The starting design was a 64-residue minibinder modelled against a nucleotide-binding universal stress protein of the UspA family from Loktanella salsilacus. Every structure and binding outcome described here was computed, not measured.

Target: MITKVMVCFDGSDHAVSALLNAADLAQKYQAALDVATVMHIDMNAIAVGGSAVMIPIHEEEAKANAEAILENAAKLVQEAGYAAPSVHVLRGTPAEAILEHAKLTNADMIVAGRRGYGTLRGMLVGSVSQKLIAHATCPVLIT

Starting binder: PKRYLVELDPDTYLVMWDGDDILFKGYIYPVVVNDDGSPDAFAWRDDETEDDAVPLPVSEVDDD

Predicted structure:
């Protein structure tokens, strides 16, 4: 029934708990674990041959940062005694990118931290998690 | 189909459909919808031969 568990990981300490819970869940179901992080890419206009062309800026740095986050996630999972996960860098608006990736990969469950970077004290769940609760087409665990 | 938000503890939430039985940390979390449409949610240990179900807070998730 559950064969693929996707976890949203932003590198925060709160996200580590969600990551490890997702790994344990995947092991219990004998499911694949997919760790996803969302990168932000700015676009800028430059002149080429007298025409404006939109290009990404800082993309290589943003990708490298996201890859470092995922490398650490894989390390944490394996250090805790779980199998190495698949990892993916996503682009776009965080919640929308996560939801689209989950649909495209047929994730059977999404795991997210209750809070992440920038979540204010007193909030039950962060804005990304609220959007996952509202719009996901598979079960969601907020932990 | 309707989705339900279940509070497993103050820091842990599960969104699921009626009829899903989610296993997490040694417990199974069923949701039952009563004849009047109201949901009930429970936690019980998956390693017991007798049911020690504990009721949990549950509410319907609005889709707009």

The binder's second strand lay alongside the target's last strand, with backbone hydrogen bonds from binder Tyr13 to target Ile142 and from binder Val15 to target Val140. Nearby binder loops reached the target's Arg114, its Thr137–Pro139 loop and the helix end at Ile133 and Ala134. The binder's third strand met target Asn21 and Tyr29.

## Step 1: Arg3Asn + Thr12Phe + Trp17Tyr

Binder Arg3 hydrogen-bonded to the backbone of target Ile133 and Ala134, Thr12 rested on target Thr143, and Trp17 covered the Thr137–Pro139 loop. With all three replaced, the modelled complex appeared far less stable than the starting one. No reliable pose emerged, and no single change could be blamed.

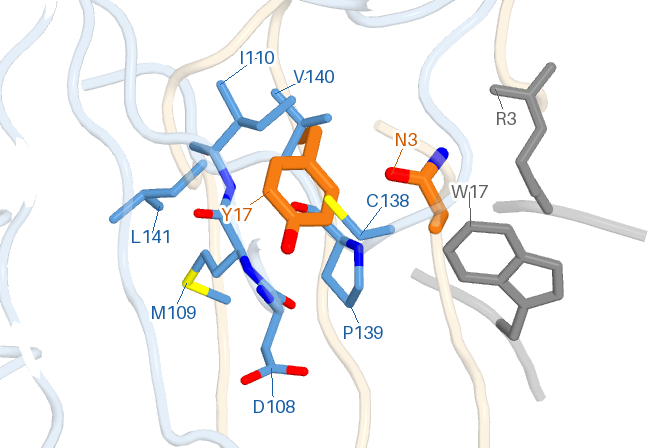
Arg3Asn and Trp17Tyr overlaid on the earlier pose near target Cys138–Leu141, with old side chains gray, new ones orange and target residues blue. In every panel, a dashed line is a polar contact in that particular model; some don't hold up in repeat predictions, and the text doesn't count them.

## Step 2: Trp17Phe

Binder Trp17, lying against target Thr137, Cys138 and Pro139, was changed alone. The prediction placed Trp17Phe above the starting design, and it was carried forward. Phenylalanine kept all three contacts, while binder Arg3 gained packing against target Ala134 and Tyr13 against target Met123. The smaller ring may have seated the binder more snugly.

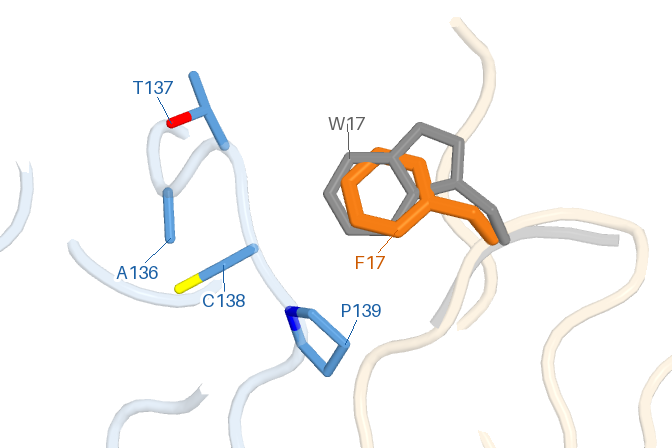
Trp17Phe beside target Ala136–Pro139.

## Step 3: Pro10Leu

Binder Pro10, in a loop, made a backbone hydrogen bond to target Arg114. If tested, Pro10Leu was expected to come out about level with the best design so far, and it was set aside. Leucine made no lasting target contact and Tyr13 lost Met123, suggesting that neither interaction contributed much.

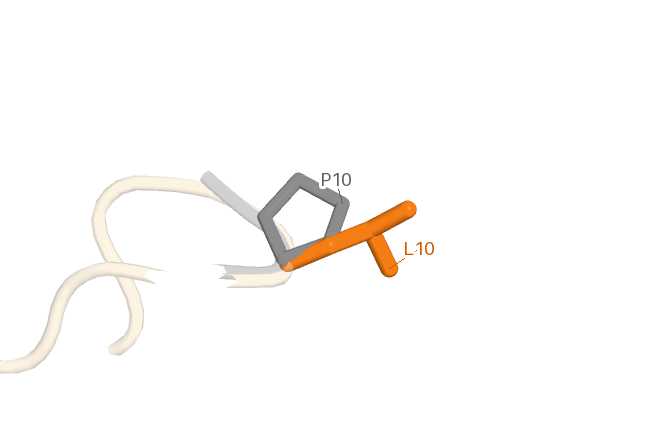
Pro10Leu, with no target residue close enough to draw.

## Step 4: Glu7Val + Leu14Asn + Asp20Phe

Binder Glu7 had no persistent target contact, Leu14 lay against target Leu141, and Asp20 grazed target Pro139. Far weaker binding was computed for the trio, with no dependable pose. A polar asparagine facing Leu141 was a plausible cause, though this step did not isolate it.

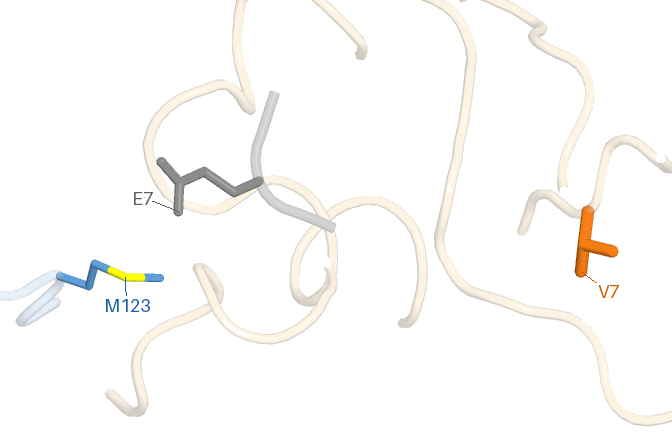
Glu7Val overlaid on the earlier pose near target Met123.

## Step 5: Arg3Glu + Leu5Phe + Tyr13Ala

Binder Arg3 bonded to the target's helix end, Leu5 brushed target Ile133, and Tyr13 leaned on target Arg114 and Met123. Carrying these changes, the modelled complex appeared far less stable than the best design so far and had no trustworthy pose. Charge reversal near backbone carbonyls, added bulk and a lost ring could each have contributed.

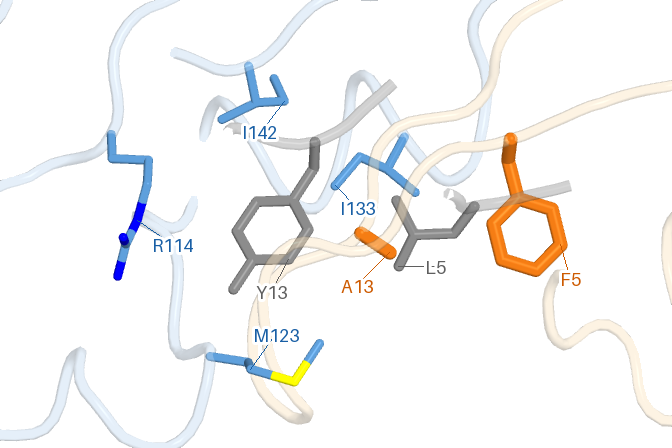
Tyr13Ala and Leu5Phe overlaid on the earlier pose among target Arg114, Met123, Ile133 and Ile142.

## Step 6: Arg3Ile

Binder Arg3, hydrogen-bonded to the backbone of target Ile133 and Ala134, was now replaced by itself. The calculation put Arg3Ile far below the best design so far, without a credible pose. Carbonyls at the end of a helix lack their usual partners, and isoleucine's side chain cannot donate a hydrogen bond, so an anchor was probably lost.

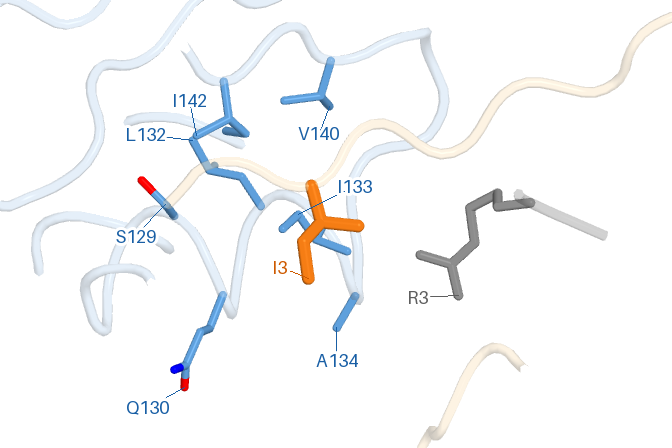
Arg3Ile overlaid on the earlier pose near target Leu132, Ile133 and Ala134.

## Step 7: Val15Arg

Binder Val15 paired with the backbone of target Val140 and nestled against that residue and Ile133. In a test, Val15Arg would be expected to fall far behind the best design so far. No convincing arrangement was found, probably because a long, charged side chain fitted poorly into this hydrophobic spot.

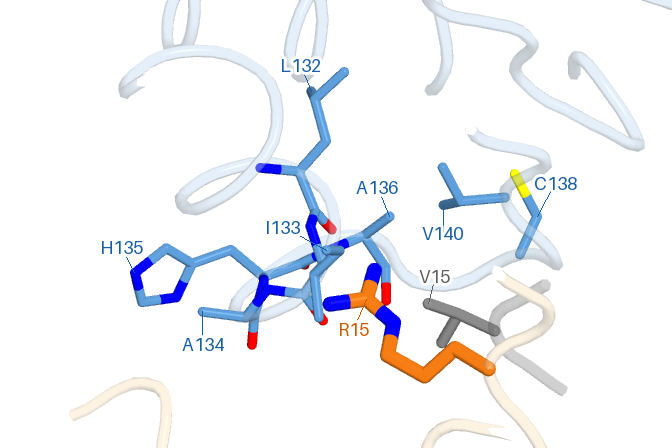
Val15Arg overlaid on the earlier pose near target Ile133, Cys138 and Val140.

## Step 8: Leu14Ser

Binder Leu14 sat in the pairing strand, against target Leu141. Computed binding was far weaker for Leu14Ser, and the pose was unresolved. Small, polar serine presumably left Leu141 uncovered, which strengthened the suspicion about asparagine in step 4.

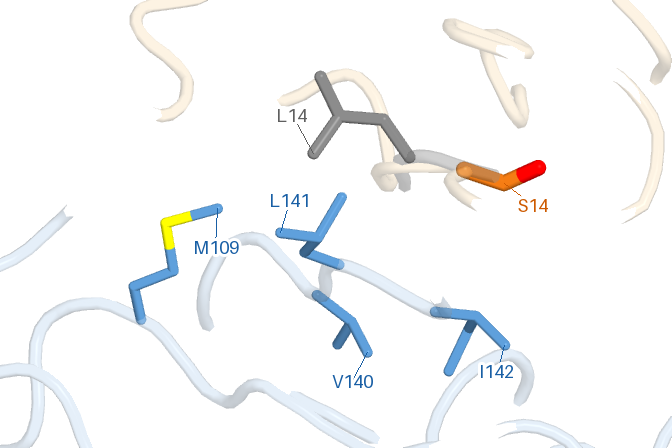
Leu14Ser overlaid on the earlier pose near target Met109 and Val140–Ile142.

## Step 9: Val31Leu

Binder Val31, in the fourth strand, made no sustained contact with the target. With Val31Leu, the modelled complex appeared more stable than the best design so far, and the change was kept. Leucine also stayed clear of the target, and Tyr13 lost Met123, so the contacts did not explain the gain.

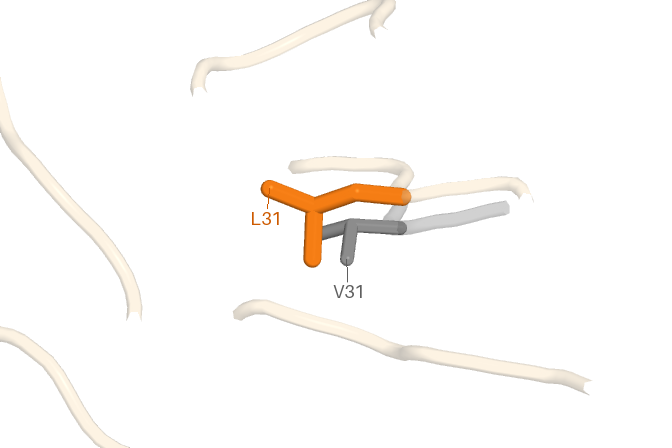
Val31Leu, with no target residue close enough to draw.

## Step 10: Pro30Ser + Ala53Gly + Asp62Pro

Binder Pro30 lay in the fourth strand and Ala53 and Asp62 in loops, none in steady contact with the target. The prediction ranked this combination above the best design so far, and all three changes were carried forward. The new residues made no lasting contact either, but binder Ile22 now met target Met109. An indirect adjustment of the fold was possible, with no one change identifiable as its cause.

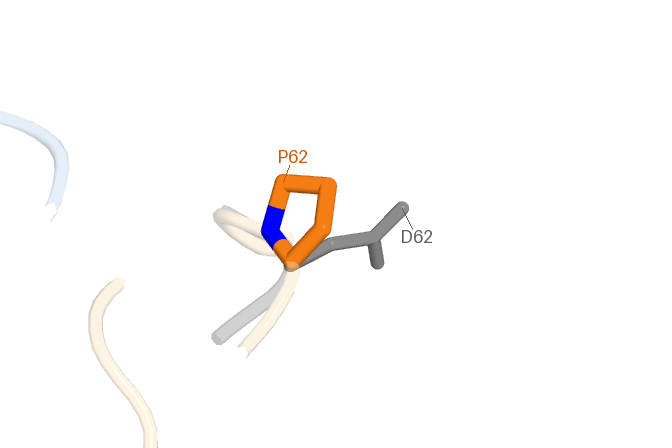
Asp62Pro, with no target residue close enough to draw.

## Step 11: Arg3Phe + Tyr13Ile + Lys25Arg

Binder Arg3 held the helix end, now touching target His135 too, while Tyr13 lay against target Arg114 and Ile142 and Lys25 skimmed target Asn21. If tested, the variant was expected to trail the best design so far by a wide margin.

Phe3 moved to target Thr137 and Cys138, which binder Phe17 no longer touched, and Leu5 lost Ile133. Ile13 kept the strand pairing but traded Arg114 for Met123, and Arg25 hydrogen-bonded to Asn21. Losing the helix-end bonds was a likely contributor, as in step 6.

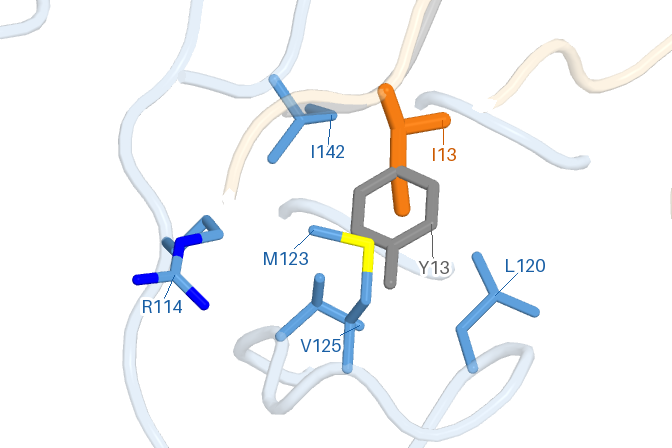
Tyr13Ile among target Arg114, Leu120, Met123, Val125 and Ile142.

## Step 12: Arg3His + Asp11Asn + Asp64Glu

Binder Arg3 anchored the helix end, Asp11 made a salt bridge and a backbone hydrogen bond with target Arg114, and Asp64 bonded to and lay against target His135. Computed binding was essentially unaltered, and the changes were not kept.

His3 preserved the hydrogen bonds to Ile133 and Ala134, Asn11 hydrogen-bonded to Arg114, and Glu64 held His135. Position 3 thus seemed to need a donor able to reach the target backbone, though not necessarily arginine.

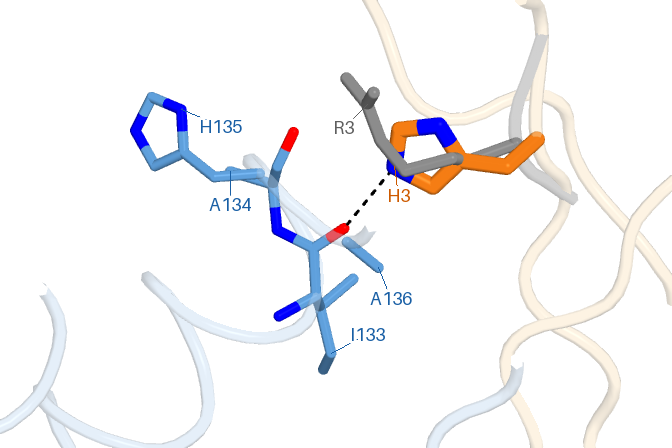
Arg3His beside target Ile133–Ala136.

## Step 13: Asp11Gln

Binder Asp11 held target Arg114 through both its charge and its backbone. Carrying Asp11Gln, the modelled complex appeared about as stable as the best design so far, which stayed in place. Glutamine kept the backbone bond and lay along Arg114, although Tyr13 lost that contact. The salt bridge seemed dispensable.

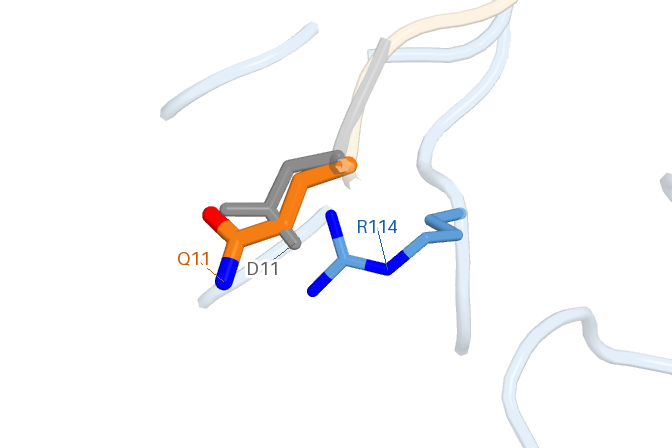
Asp11Gln beside target Arg114.

## Step 14: Leu14Phe

Binder Leu14, covering target Leu141, was exchanged for an aromatic residue. The calculation placed Leu14Phe roughly level with the best design so far, and it was not adopted. Phenylalanine still covered Leu141, while Tyr13 lost Arg114. Set against serine and asparagine, this suggested a need for hydrophobic bulk with some freedom of shape.

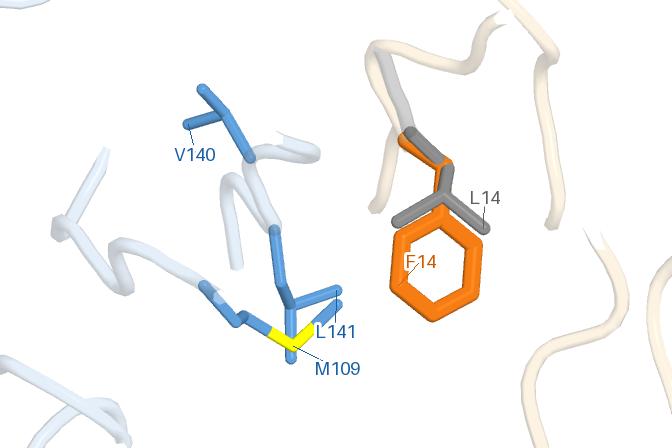
Leu14Phe near target Met109, Val140 and Leu141.

## Step 15: Phe17Leu

Binder Phe17 spanned target Thr137, Cys138 and Pro139. In a test, Phe17Leu would be expected to finish behind the best design so far. Leucine only grazed Thr137, and Tyr13 lost Arg114. Hydrophobicity alone was apparently insufficient, perhaps because a flat ring covered this loop more fully.

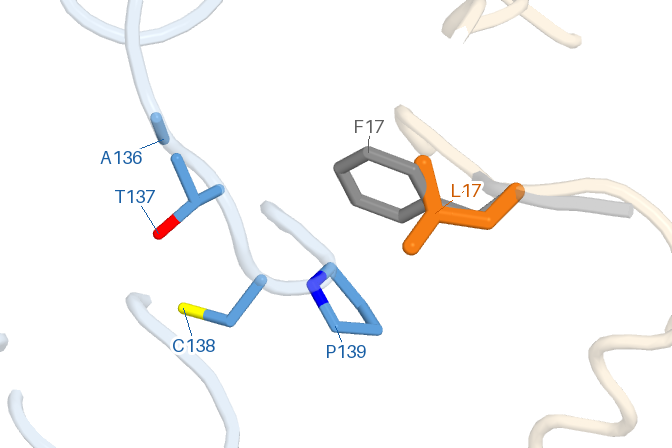
Phe17Leu beside target Ala136–Pro139.

## Step 16: Phe17Pro

The same binder ring on the target's Thr137–Pro139 loop was replaced with proline. Weaker binding was computed for Phe17Pro. Proline made only glancing contact with Pro139, while binder Arg3 gained a hydrogen bond to the backbone of target Ala136 and lost His135. The new bond apparently could not make up for the missing ring.

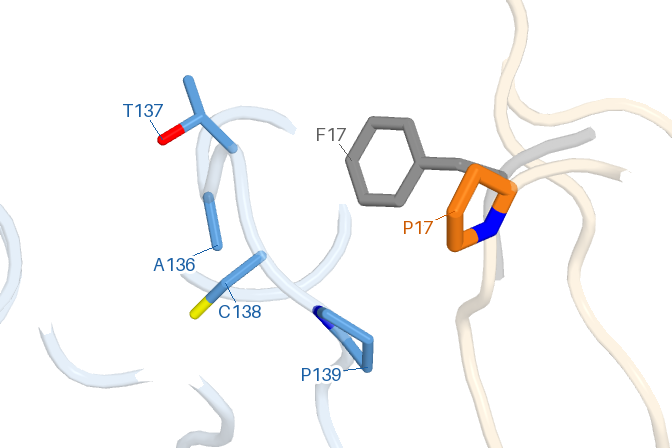
Phe17Pro beside target Ala136–Pro139.

## Step 17: Asp11Arg

Binder Asp11, the salt-bridge partner of target Arg114, had its charge reversed. With Asp11Arg, the modelled complex appeared about as stable as the best design so far, and the change was dropped. The backbone hydrogen bond survived despite the neighbouring positive charges, suggesting that side-chain charge mattered little here.

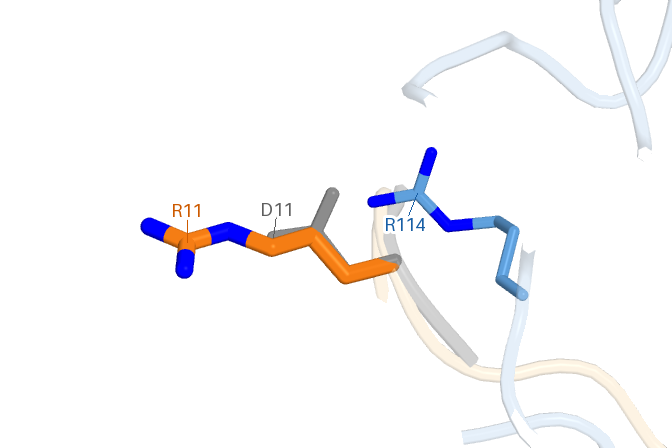
Asp11Arg beside target Arg114.

## What the target favored

The best design overall came from step 10 and carried Trp17Phe + Pro30Ser + Val31Leu + Ala53Gly + Asp62Pro. It was predicted to bind far better than the starting design, with a confidently modelled interface.

Final binder: PKRYLVELDPDTYLVMFDGDDILFKGYIYSLVVNDDGSPDAFAWRDDETEDDGVPLPVSEVPDD

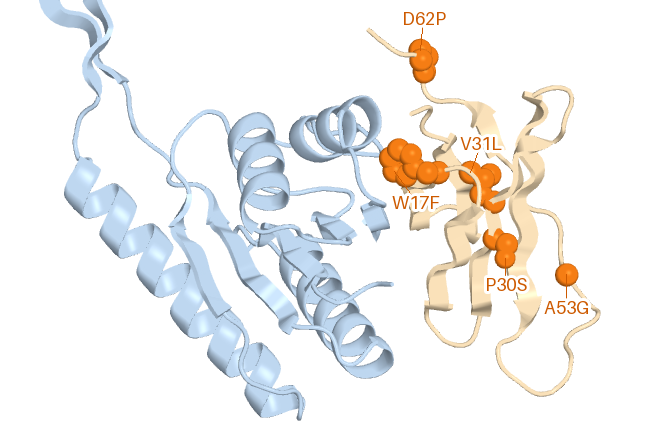
The final complex, with the target pale blue, the binder pale orange and side chains that differ from the start shown as orange spheres.

The predictions favored a binder strand paired through positions 13 and 15 with target Ile142 and Val140. Along it, they favored a sizeable hydrophobic residue at 14, leucine or phenylalanine, over target Leu141, and compact valine at 15 against Ile133 and Val140. Two anchors supported this strand: a hydrogen-bond donor at position 3, arginine or histidine, reaching the backbone of Ile133 and Ala134, and an aromatic ring at 17, preferably phenylalanine, across Thr137–Pro139.

Binder position 11 accepted negative, neutral and positive side chains, and changes away from the interface helped for reasons that remained unclear. The predictions argued against a nonpolar residue at 3, a small polar one at 14, a long charged one at 15, and leucine or proline in place of the ring at 17.